# Fitting a minibinder to a Rhizobium RelE/ParE family toxin

The surface covered by this binder spanned a helix, a strand and neighboring loops of a type II toxin-antitoxin system RelE/ParE family toxin from an unclassified Rhizobium. It combined hydrophobic side chains with charged residues and exposed backbone.

Target sequence: MNVSFTPQATADLSEIHSYIREFDPSAADRILSRIRQVIEIFENFPLLGREGSINGTREFAISGLPYTIVYRIISAVDLDILTIVHQRKLYPPQQD

Starting binder, 91 residues: MSDLFSPRNKRILRRILKKILKEAKKRGASKSFISKIEILLDFFDDNLETEEQFEQLVRAIEQLAEDLGWKDDEDLGDEFAPLVIEAIKNQ

This is the structural model for those sequences.
Amino acid sequence: MNVSFTPQATADLSEIHSYIREFDPSAADRILSRIRQVIEIFENFPLLGREGSINGTREFAISGLPYTIVYRIISAVDLDILTIVHQRKLYPPQQD
Amino acid sequence: MSDLFSPRNKRILRRILKKILKEAKKRGASKSFISKIEILLDFFDDNLETEEQFEQLVRAIEQLAEDLGWKDDEDLGDEFAPLVIEAIKNQ
Repeated sequence: MNVSFTPQATADLSEIHSYIREFDPSAADRILSRIRQVIEIFENFPLLGREGSINGTREFAISGLPYTIVYRIISAVDLDILTIVHQRKLYPPQQD
Repeated sequence: MSDLFSPRNKRILRRILKKILKEAKKRGASKSFISKIEILLDFFDDNLETEEQFEQLVRAIEQLAEDLGWKDDEDLGDEFAPLVIEAIKNQ
């Protein structure tokens, strides 16, 4: 599979890295590396994610992190990473 | 045919993956390879909802076992082979 990032997904990765780097720079690098490793698994096994809430999307919750990768299979050979969602709605208004 | 996606088969597959992880560490596999196994172990708890996903997981684990070169556990083979055969049929 050819994996592409939408502008939203690219911005989400940058935001996640910048946010975590503020208090733990080594953790920021490890978390980003883990997100990339998960995405590499989709290159060969794109059906591992569960069906998403939006028709035609798939989701993979990264265990131990508050992030879910939302992606879409475009064709037999193309896959788009649409966004990487943080589960911040579990608590009242934490906007950082 | 039985339901490939069953509590019993999930337990078998998870145990197989734990054995592959132990063997990979013993053989000194790369950190990247070990990380893939650990990601797939976490999959059972957070993401696995459908037979389609389970079939993909079986195929992923077979590829990891092949990449490791590990196929000589008779008990592993007896439990794993039926899962692989069924997953291939359901492409």

The binder's helix 2 lay across target Val38, Ile41 and Phe60, while its helix 3 covered the target loop bearing Phe45, Leu47 and Leu48. Each variant was made from the best design so far, the current lead, and compared with it. All structures and binding effects here were computed, and none were measured.

## The patch around target Phe45, Leu48 and Phe60

Arg59Lys, in helix 3, left predicted binding essentially unchanged. The arginine had only grazed target Phe45, and the lysine rested against it more fully. Exchanging one long, positive side chain for another apparently mattered little, and the starting design remained the current lead.

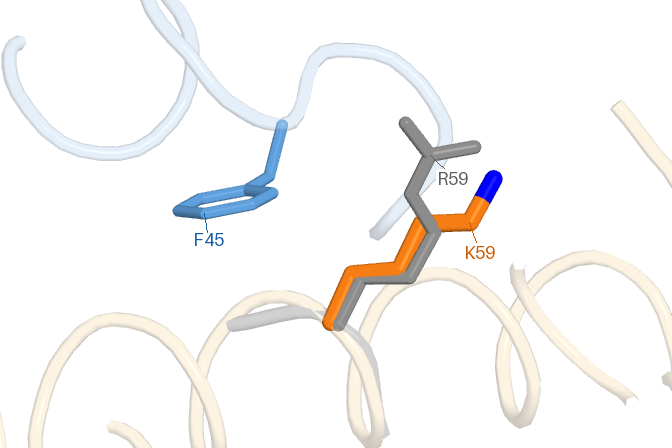
Arg59Lys beside target Phe45, with the old side chain in gray, the new one in orange and the target in blue. These views use one predicted model apiece and draw its polar contacts as dashes; the description keeps to bonds found in a majority of the models.

Phe43Tyr, in helix 2, improved predicted binding and became the current lead. Like phenylalanine, tyrosine lay against target Leu48 and Phe60, but it also hydrogen-bonded to the Leu48 backbone. Its hydroxyl probably anchored the ring without sacrificing any packing. Elsewhere, binder Lys36 gained a salt bridge to target Glu40.

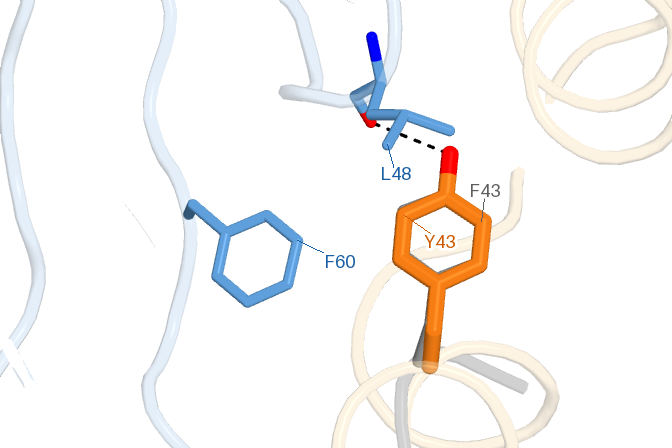
Phe43Tyr with target Leu48 and Phe60.

Ile39Val + Tyr43Leu + Asn47Tyr + Glu52Ala was predicted to bind far worse. Binder Ile39 and Tyr43 had covered the hydrophobic patch, Asn47 had bonded to the backbone of target Ala61, and Glu52 had paired with target Arg58. The variant could not be placed reliably, and the loss could not be assigned to any one mutation.

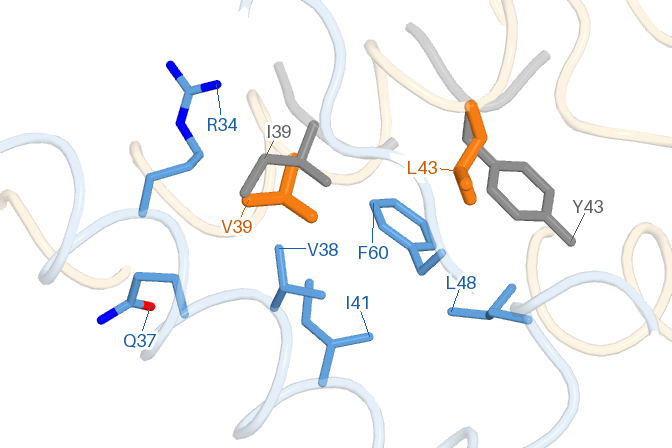
Ile39Val and Tyr43Leu near target Val38, Ile41, Leu48 and Phe60.

The predicted effect of Tyr43Val alone was negative. Valine still touched target Phe60, but lost both the packing and the hydrogen bond at Leu48, suggesting that the site called for reach as well as hydrophobicity. The salt bridge from binder Glu49 to target Arg50 also disappeared.

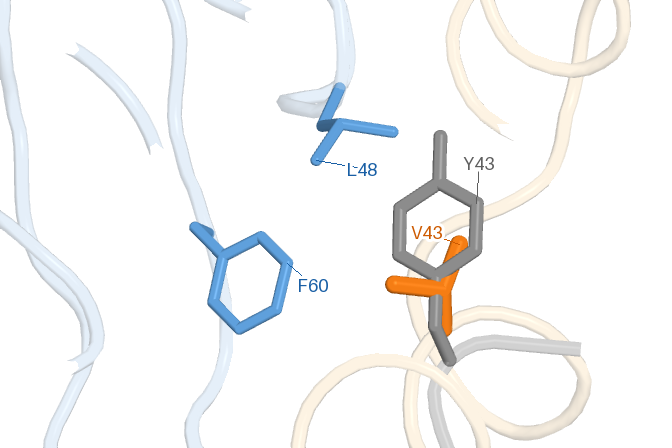
Tyr43Val with target Leu48 and Phe60.

Leu57Lys, in helix 3, sharply reduced predicted binding. Leucine had rested on target Leu48, whereas the lysine variant had no dependable bound arrangement. Taking a charged group out of water is costly, which may be why lysine suited this hydrophobic spot so poorly.

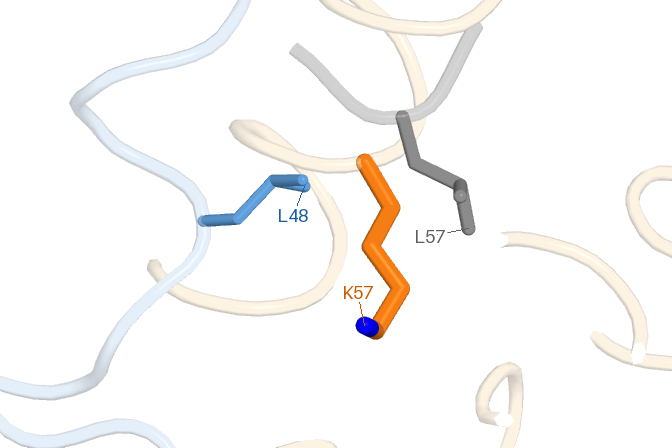
Leu57Lys next to target Leu48.

## Helix 3 and the target loop

Ser32Asn + Asp46Met + Gln53Lys + Gln56Met was far inferior by the score. Binder Ser32 had been peripheral, but Asp46 had hydrogen-bonded to target Arg50 and Ser63, Gln53 had bonded to the backbone of target Leu48, and Gln56 had lain along that loop. Disrupting those bonds may have hurt, although the variant's position was too uncertain to tell.

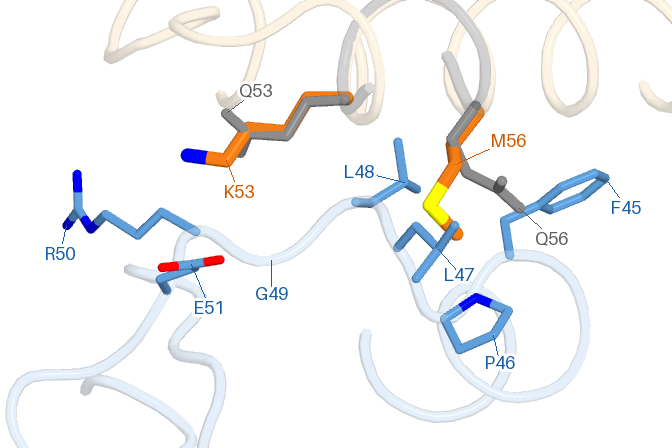
Gln56Met and Gln53Lys, laid onto the earlier pose, near target Phe45, Leu47, Leu48 and Arg50.

Predicted binding also fell steeply with Ile39Glu + Glu52Arg + Leu57Thr + Arg59Ala. These mutations put a charge where binder Ile39 had met hydrophobic residues, reversed the charge facing target Arg58, and shortened side chains touching target Leu48 and Phe45. Any of them could have contributed, and no trustworthy complex emerged.

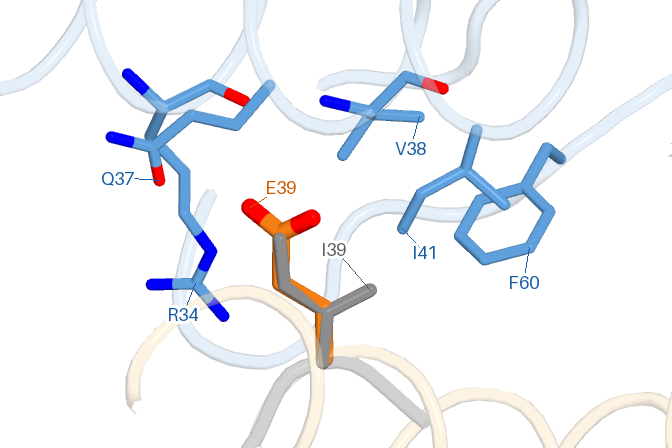
Ile39Glu, laid onto the earlier pose, among target Val38, Ile41 and Phe60.

Ala60Asp, in helix 3, had a strongly negative predicted effect. Both side chains sat against target Phe45, but a carboxylate is probably a much poorer partner for that ring than a methyl group. Helix 2 changed too: binder Ile39 lost contact with target Arg34 and Phe60, and binder Lys36 traded target Glu40 for Glu43 and Asn44.

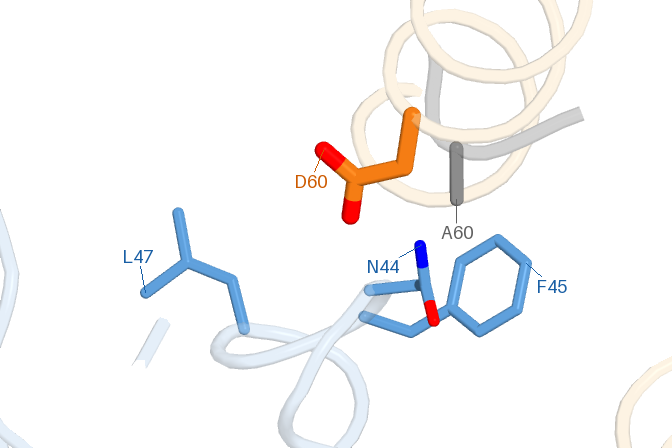
Ala60Asp near target Asn44, Phe45 and Leu47, with the old binder laid onto the new pose.

Gln56His, a helical turn away, was predicted to bind better and joined Tyr43 in the current lead. Glutamine had touched target Phe45, Leu47 and Leu48, while histidine kept only Leu47. Binder Leu64 reached target Phe45 and binder Lys36 bonded to target Asn44, but links to target Arg34, Gln37 and Glu40 were lost. This mixed exchange did not clearly explain the gain.

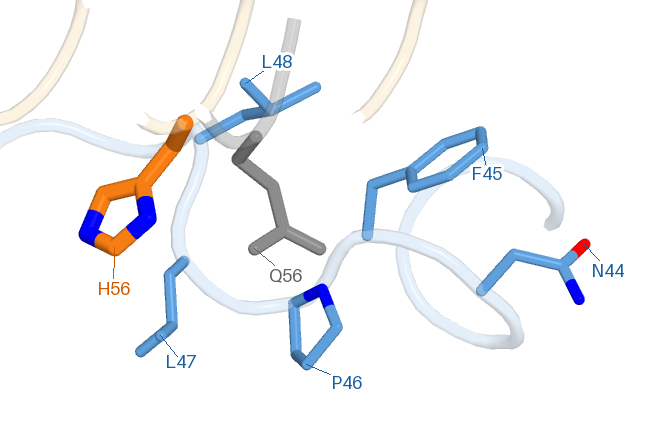
Gln56His beside target Phe45, Leu47 and Leu48.

## Helix 2 and the edge at target Ser63

With Ile39Tyr + Asp46Asn + Glu49Lys + Ala60Arg, predicted binding was greatly reduced. Binder Ile39 and Ala60 had occupied hydrophobic sites, Asp46 had bonded to target Ser63, and Glu49 had paired with target Arg50. Crowding by the larger residues and repulsion from Arg50 were plausible causes, but there was no reliable structure to check them against.

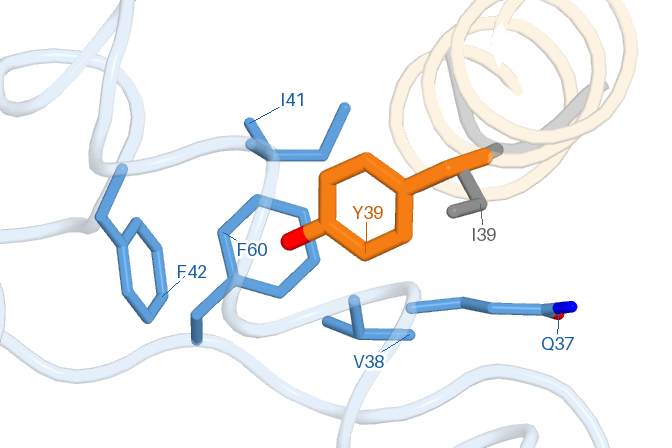
Ile39Tyr, laid onto the earlier pose, near target Val38, Ile41 and Phe60.

Ser32Ala + Tyr43Leu + Asp46Glu + Leu57Phe was predicted to bind much worse. Binder Ala32 made no lasting contact, Glu46 added a bond to the backbone of target Ser63, and Phe57 pressed more fully on target Leu48. Binder Leu43 met target Val38, Phe60, Ile62 and Ser63 but gave up the tyrosine's hold on Leu48. That loss may have outweighed the new contacts, though this variant did not isolate it.

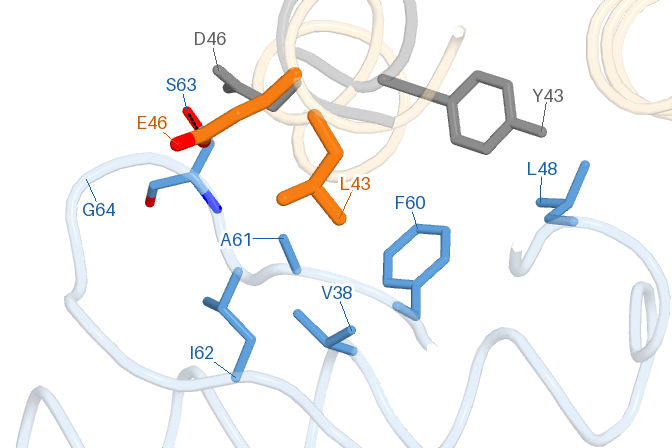
Tyr43Leu and Asp46Glu with target Leu48, Phe60, Ile62 and Ser63.

Lys26Arg made no appreciable difference to predicted binding and was not kept. This position lay in helix 1, where neither side chain consistently reached the target, and the swap preserved the charge.

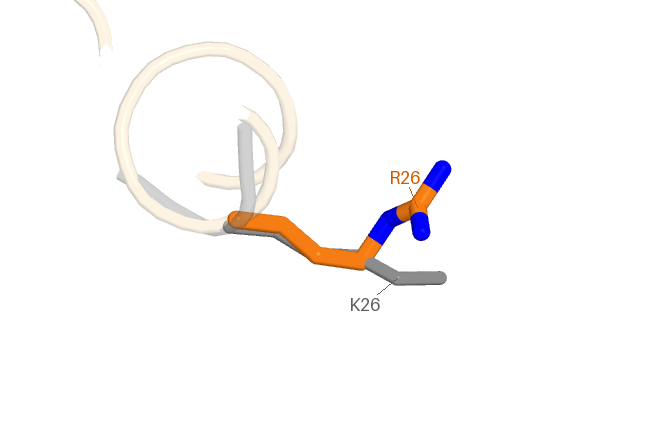
Lys26Arg, with no target residue close enough to draw.

Asp42Gly, in helix 2, proved far inferior by the score. Aspartate had leaned on target Ser63, which glycine hardly reached. Other contacts were both gained and lost, leaving the size of the drop unexplained. Glycine's flexibility tends to destabilize helices, so the cost may have been partly to the binder's own structure.

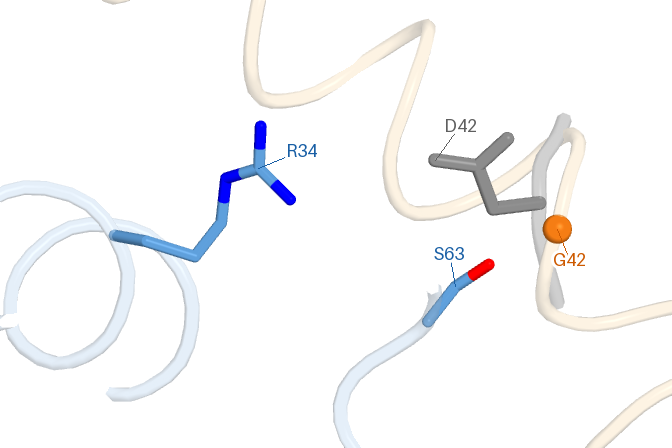
Asp42Gly with target Arg34 and Ser63.

The predicted effect of Ile39Val + Leu40Ile + Asp46Asn + Asn47Leu, all in helix 2, was strongly negative. Binder Leu40 had only brushed the target, but Ile39 had nestled against target Val38, Ile41 and Phe60, while binder Asp46 and Asn47 had bonded to target Ser63 and Ala61. No convincing binding mode remained, perhaps because losses in shape and hydrogen bonding added up.

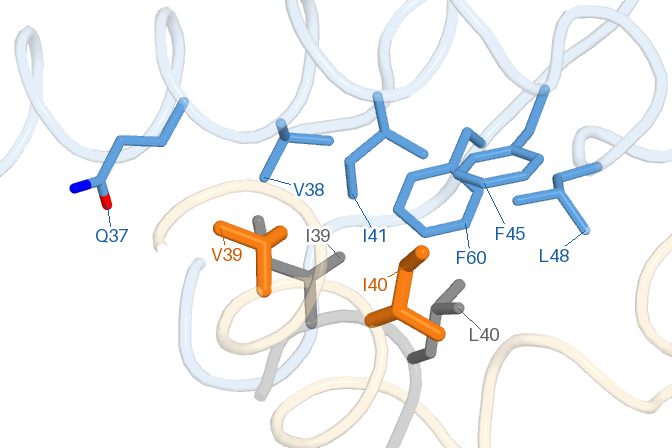
Ile39Val and Leu40Ile near target Val38, Ile41, Leu48 and Phe60.

## The polar rim of the target helix

Lys19Arg + Ser32Asn + Ser35Gly + Arg59Leu improved predicted binding, and all four mutations entered the current lead. Binder Asn32 hydrogen-bonded to target Glu40, which serine had only skimmed. Binder Arg19 stayed off the interface, Gly35 lightly touched target Arg34 and Gln37, and binder Leu59 just reached target Phe45. Salt bridges also formed from binder Lys36 and Glu38 to target Glu40 and Arg34, respectively. Better pairing along this rim may have helped, but no mutation could be credited alone.

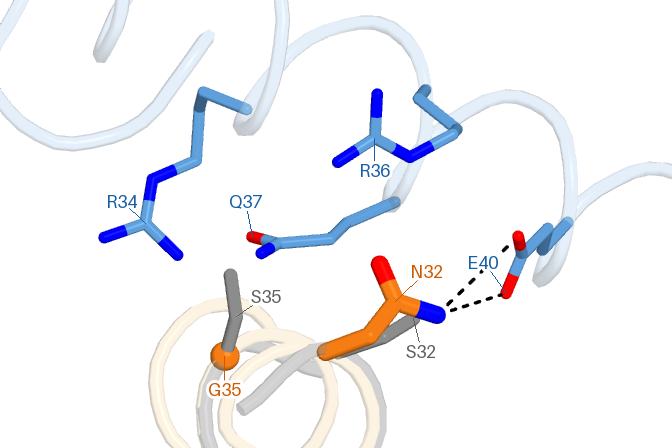
Ser32Asn and Ser35Gly near target Arg34, Gln37 and Glu40, with the old binder laid onto the new pose.

Lys31Asn + Lys36His + Gln53Glu + Ala60Asp was predicted to bind far worse. Binder Lys31 had been marginal, whereas Lys36 had paired with target Glu40 and binder Gln53 had bonded to the target's Leu48 backbone. The new contacts could not be established. Placing aspartate against target Phe45 had already been costly on its own and probably contributed again.

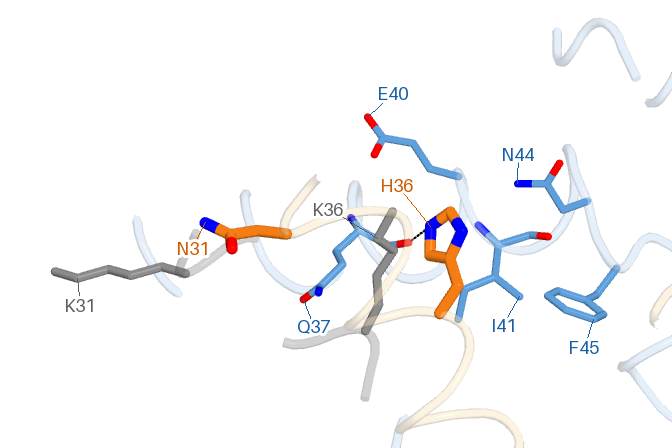
Lys36His and Lys31Asn near target Gln37, Glu40 and Ile41.

## The strand at target Phe60 and Ala61

Tyr43Val, repeated in this newer background, greatly reduced predicted binding. Valine again kept target Phe60 and lost Leu48, including the backbone bond. Binder Asp42 also gave up its bond to target Ser63 and replaced binder Glu38 as the partner of target Arg34. The second decline strengthened the case for a side chain spanning strand and loop.

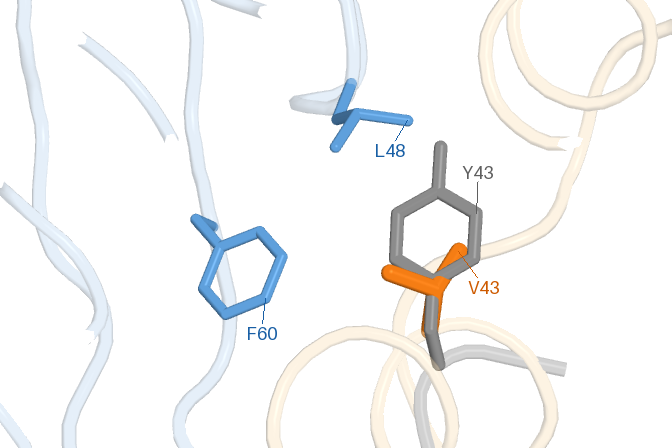
Tyr43Val beside target Leu48 and Phe60.

Glu38Leu + Asn47Asp + Leu59Phe + Ala60Met had a large negative predicted effect. It removed the acid paired with target Arg34, replaced the amide bonded to target Ala61, and added bulk near target Phe45. Aspartate lacks asparagine's hydrogen-bond donor, but with the complex unresolved, that was only one possible cause.

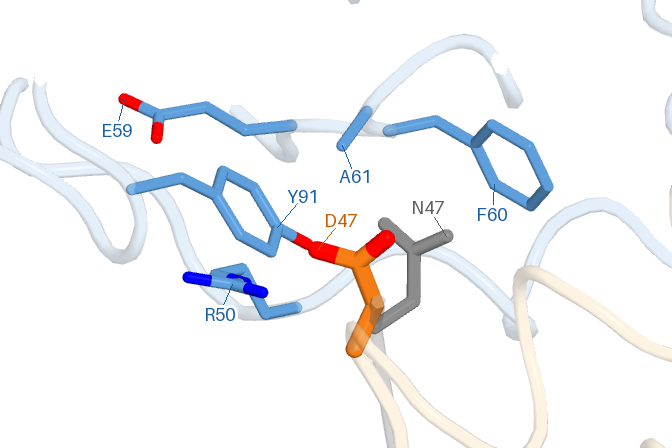
Asn47Asp, laid onto the earlier pose, near target Arg50, Phe60 and Ala61.

Asn47Gln, in helix 2, was inferior by the score. Glutamine preserved the bond to the backbone of target Ala61 but lost asparagine's packing against Phe60. Binder Asp46 also lost its backbone bond to target Arg50, and binder His56 lost a contact it had by then made with target Leu48. The extra methylene seemed to disturb a close fit.

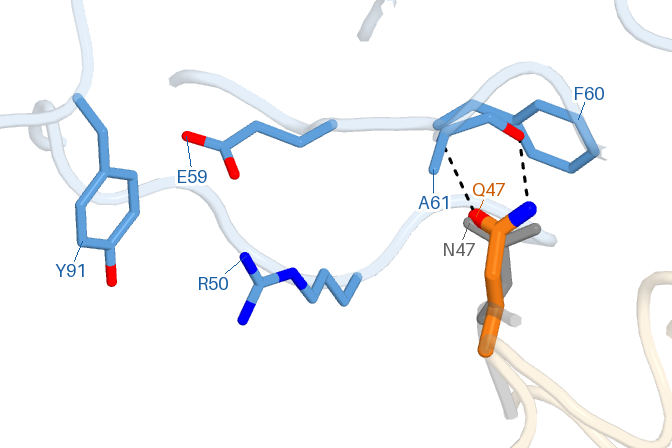
Asn47Gln with target Arg50, Phe60 and Ala61.

## The whole interface

The best design combined Lys19Arg + Ser32Asn + Ser35Gly + Phe43Tyr + Gln56His + Arg59Leu. It was predicted to bind far better than the start, with a confidently modelled interface.

Final sequence: MSDLFSPRNKRILRRILKRILKEAKKRGASKNFIGKIEILLDYFDDNLETEEQFEHLVLAIEQLAEDLGWKDDEDLGDEFAPLVIEAIKNQ

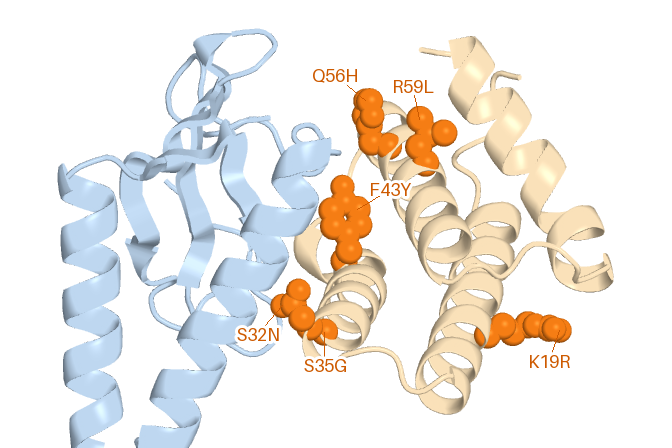
The final complex, with the target in pale blue, the binder in pale orange and side chains that differ from the start as orange spheres.

At the center, the predictions favored binder Tyr43, which covered target Leu48 and Phe60 while bonding to the loop backbone. Around it they favored hydrophobic Leu57, small Ala60 against target Phe45, and histidine over glutamine at binder position 56. Binder Ile39 packed broadly across the hydrophobic patch, though it was only ever changed alongside other residues.

Toward the edges, the predictions favored polar side chains of suitable length, notably binder Asn47 at the backbone of target Ala61 and binder Asp42 at target Ser63. The best design also used Asp46 and Gln53 to bond to the target loop, Asn32 and Lys36 to meet target Glu40, and binder Glu38 to meet target Arg34, although none of these was tested alone.

The changes to avoid, according to the predictions, were a short aliphatic residue at binder position 43, lysine at 57, aspartate at 60, glycine at 42 and a longer amide at 47.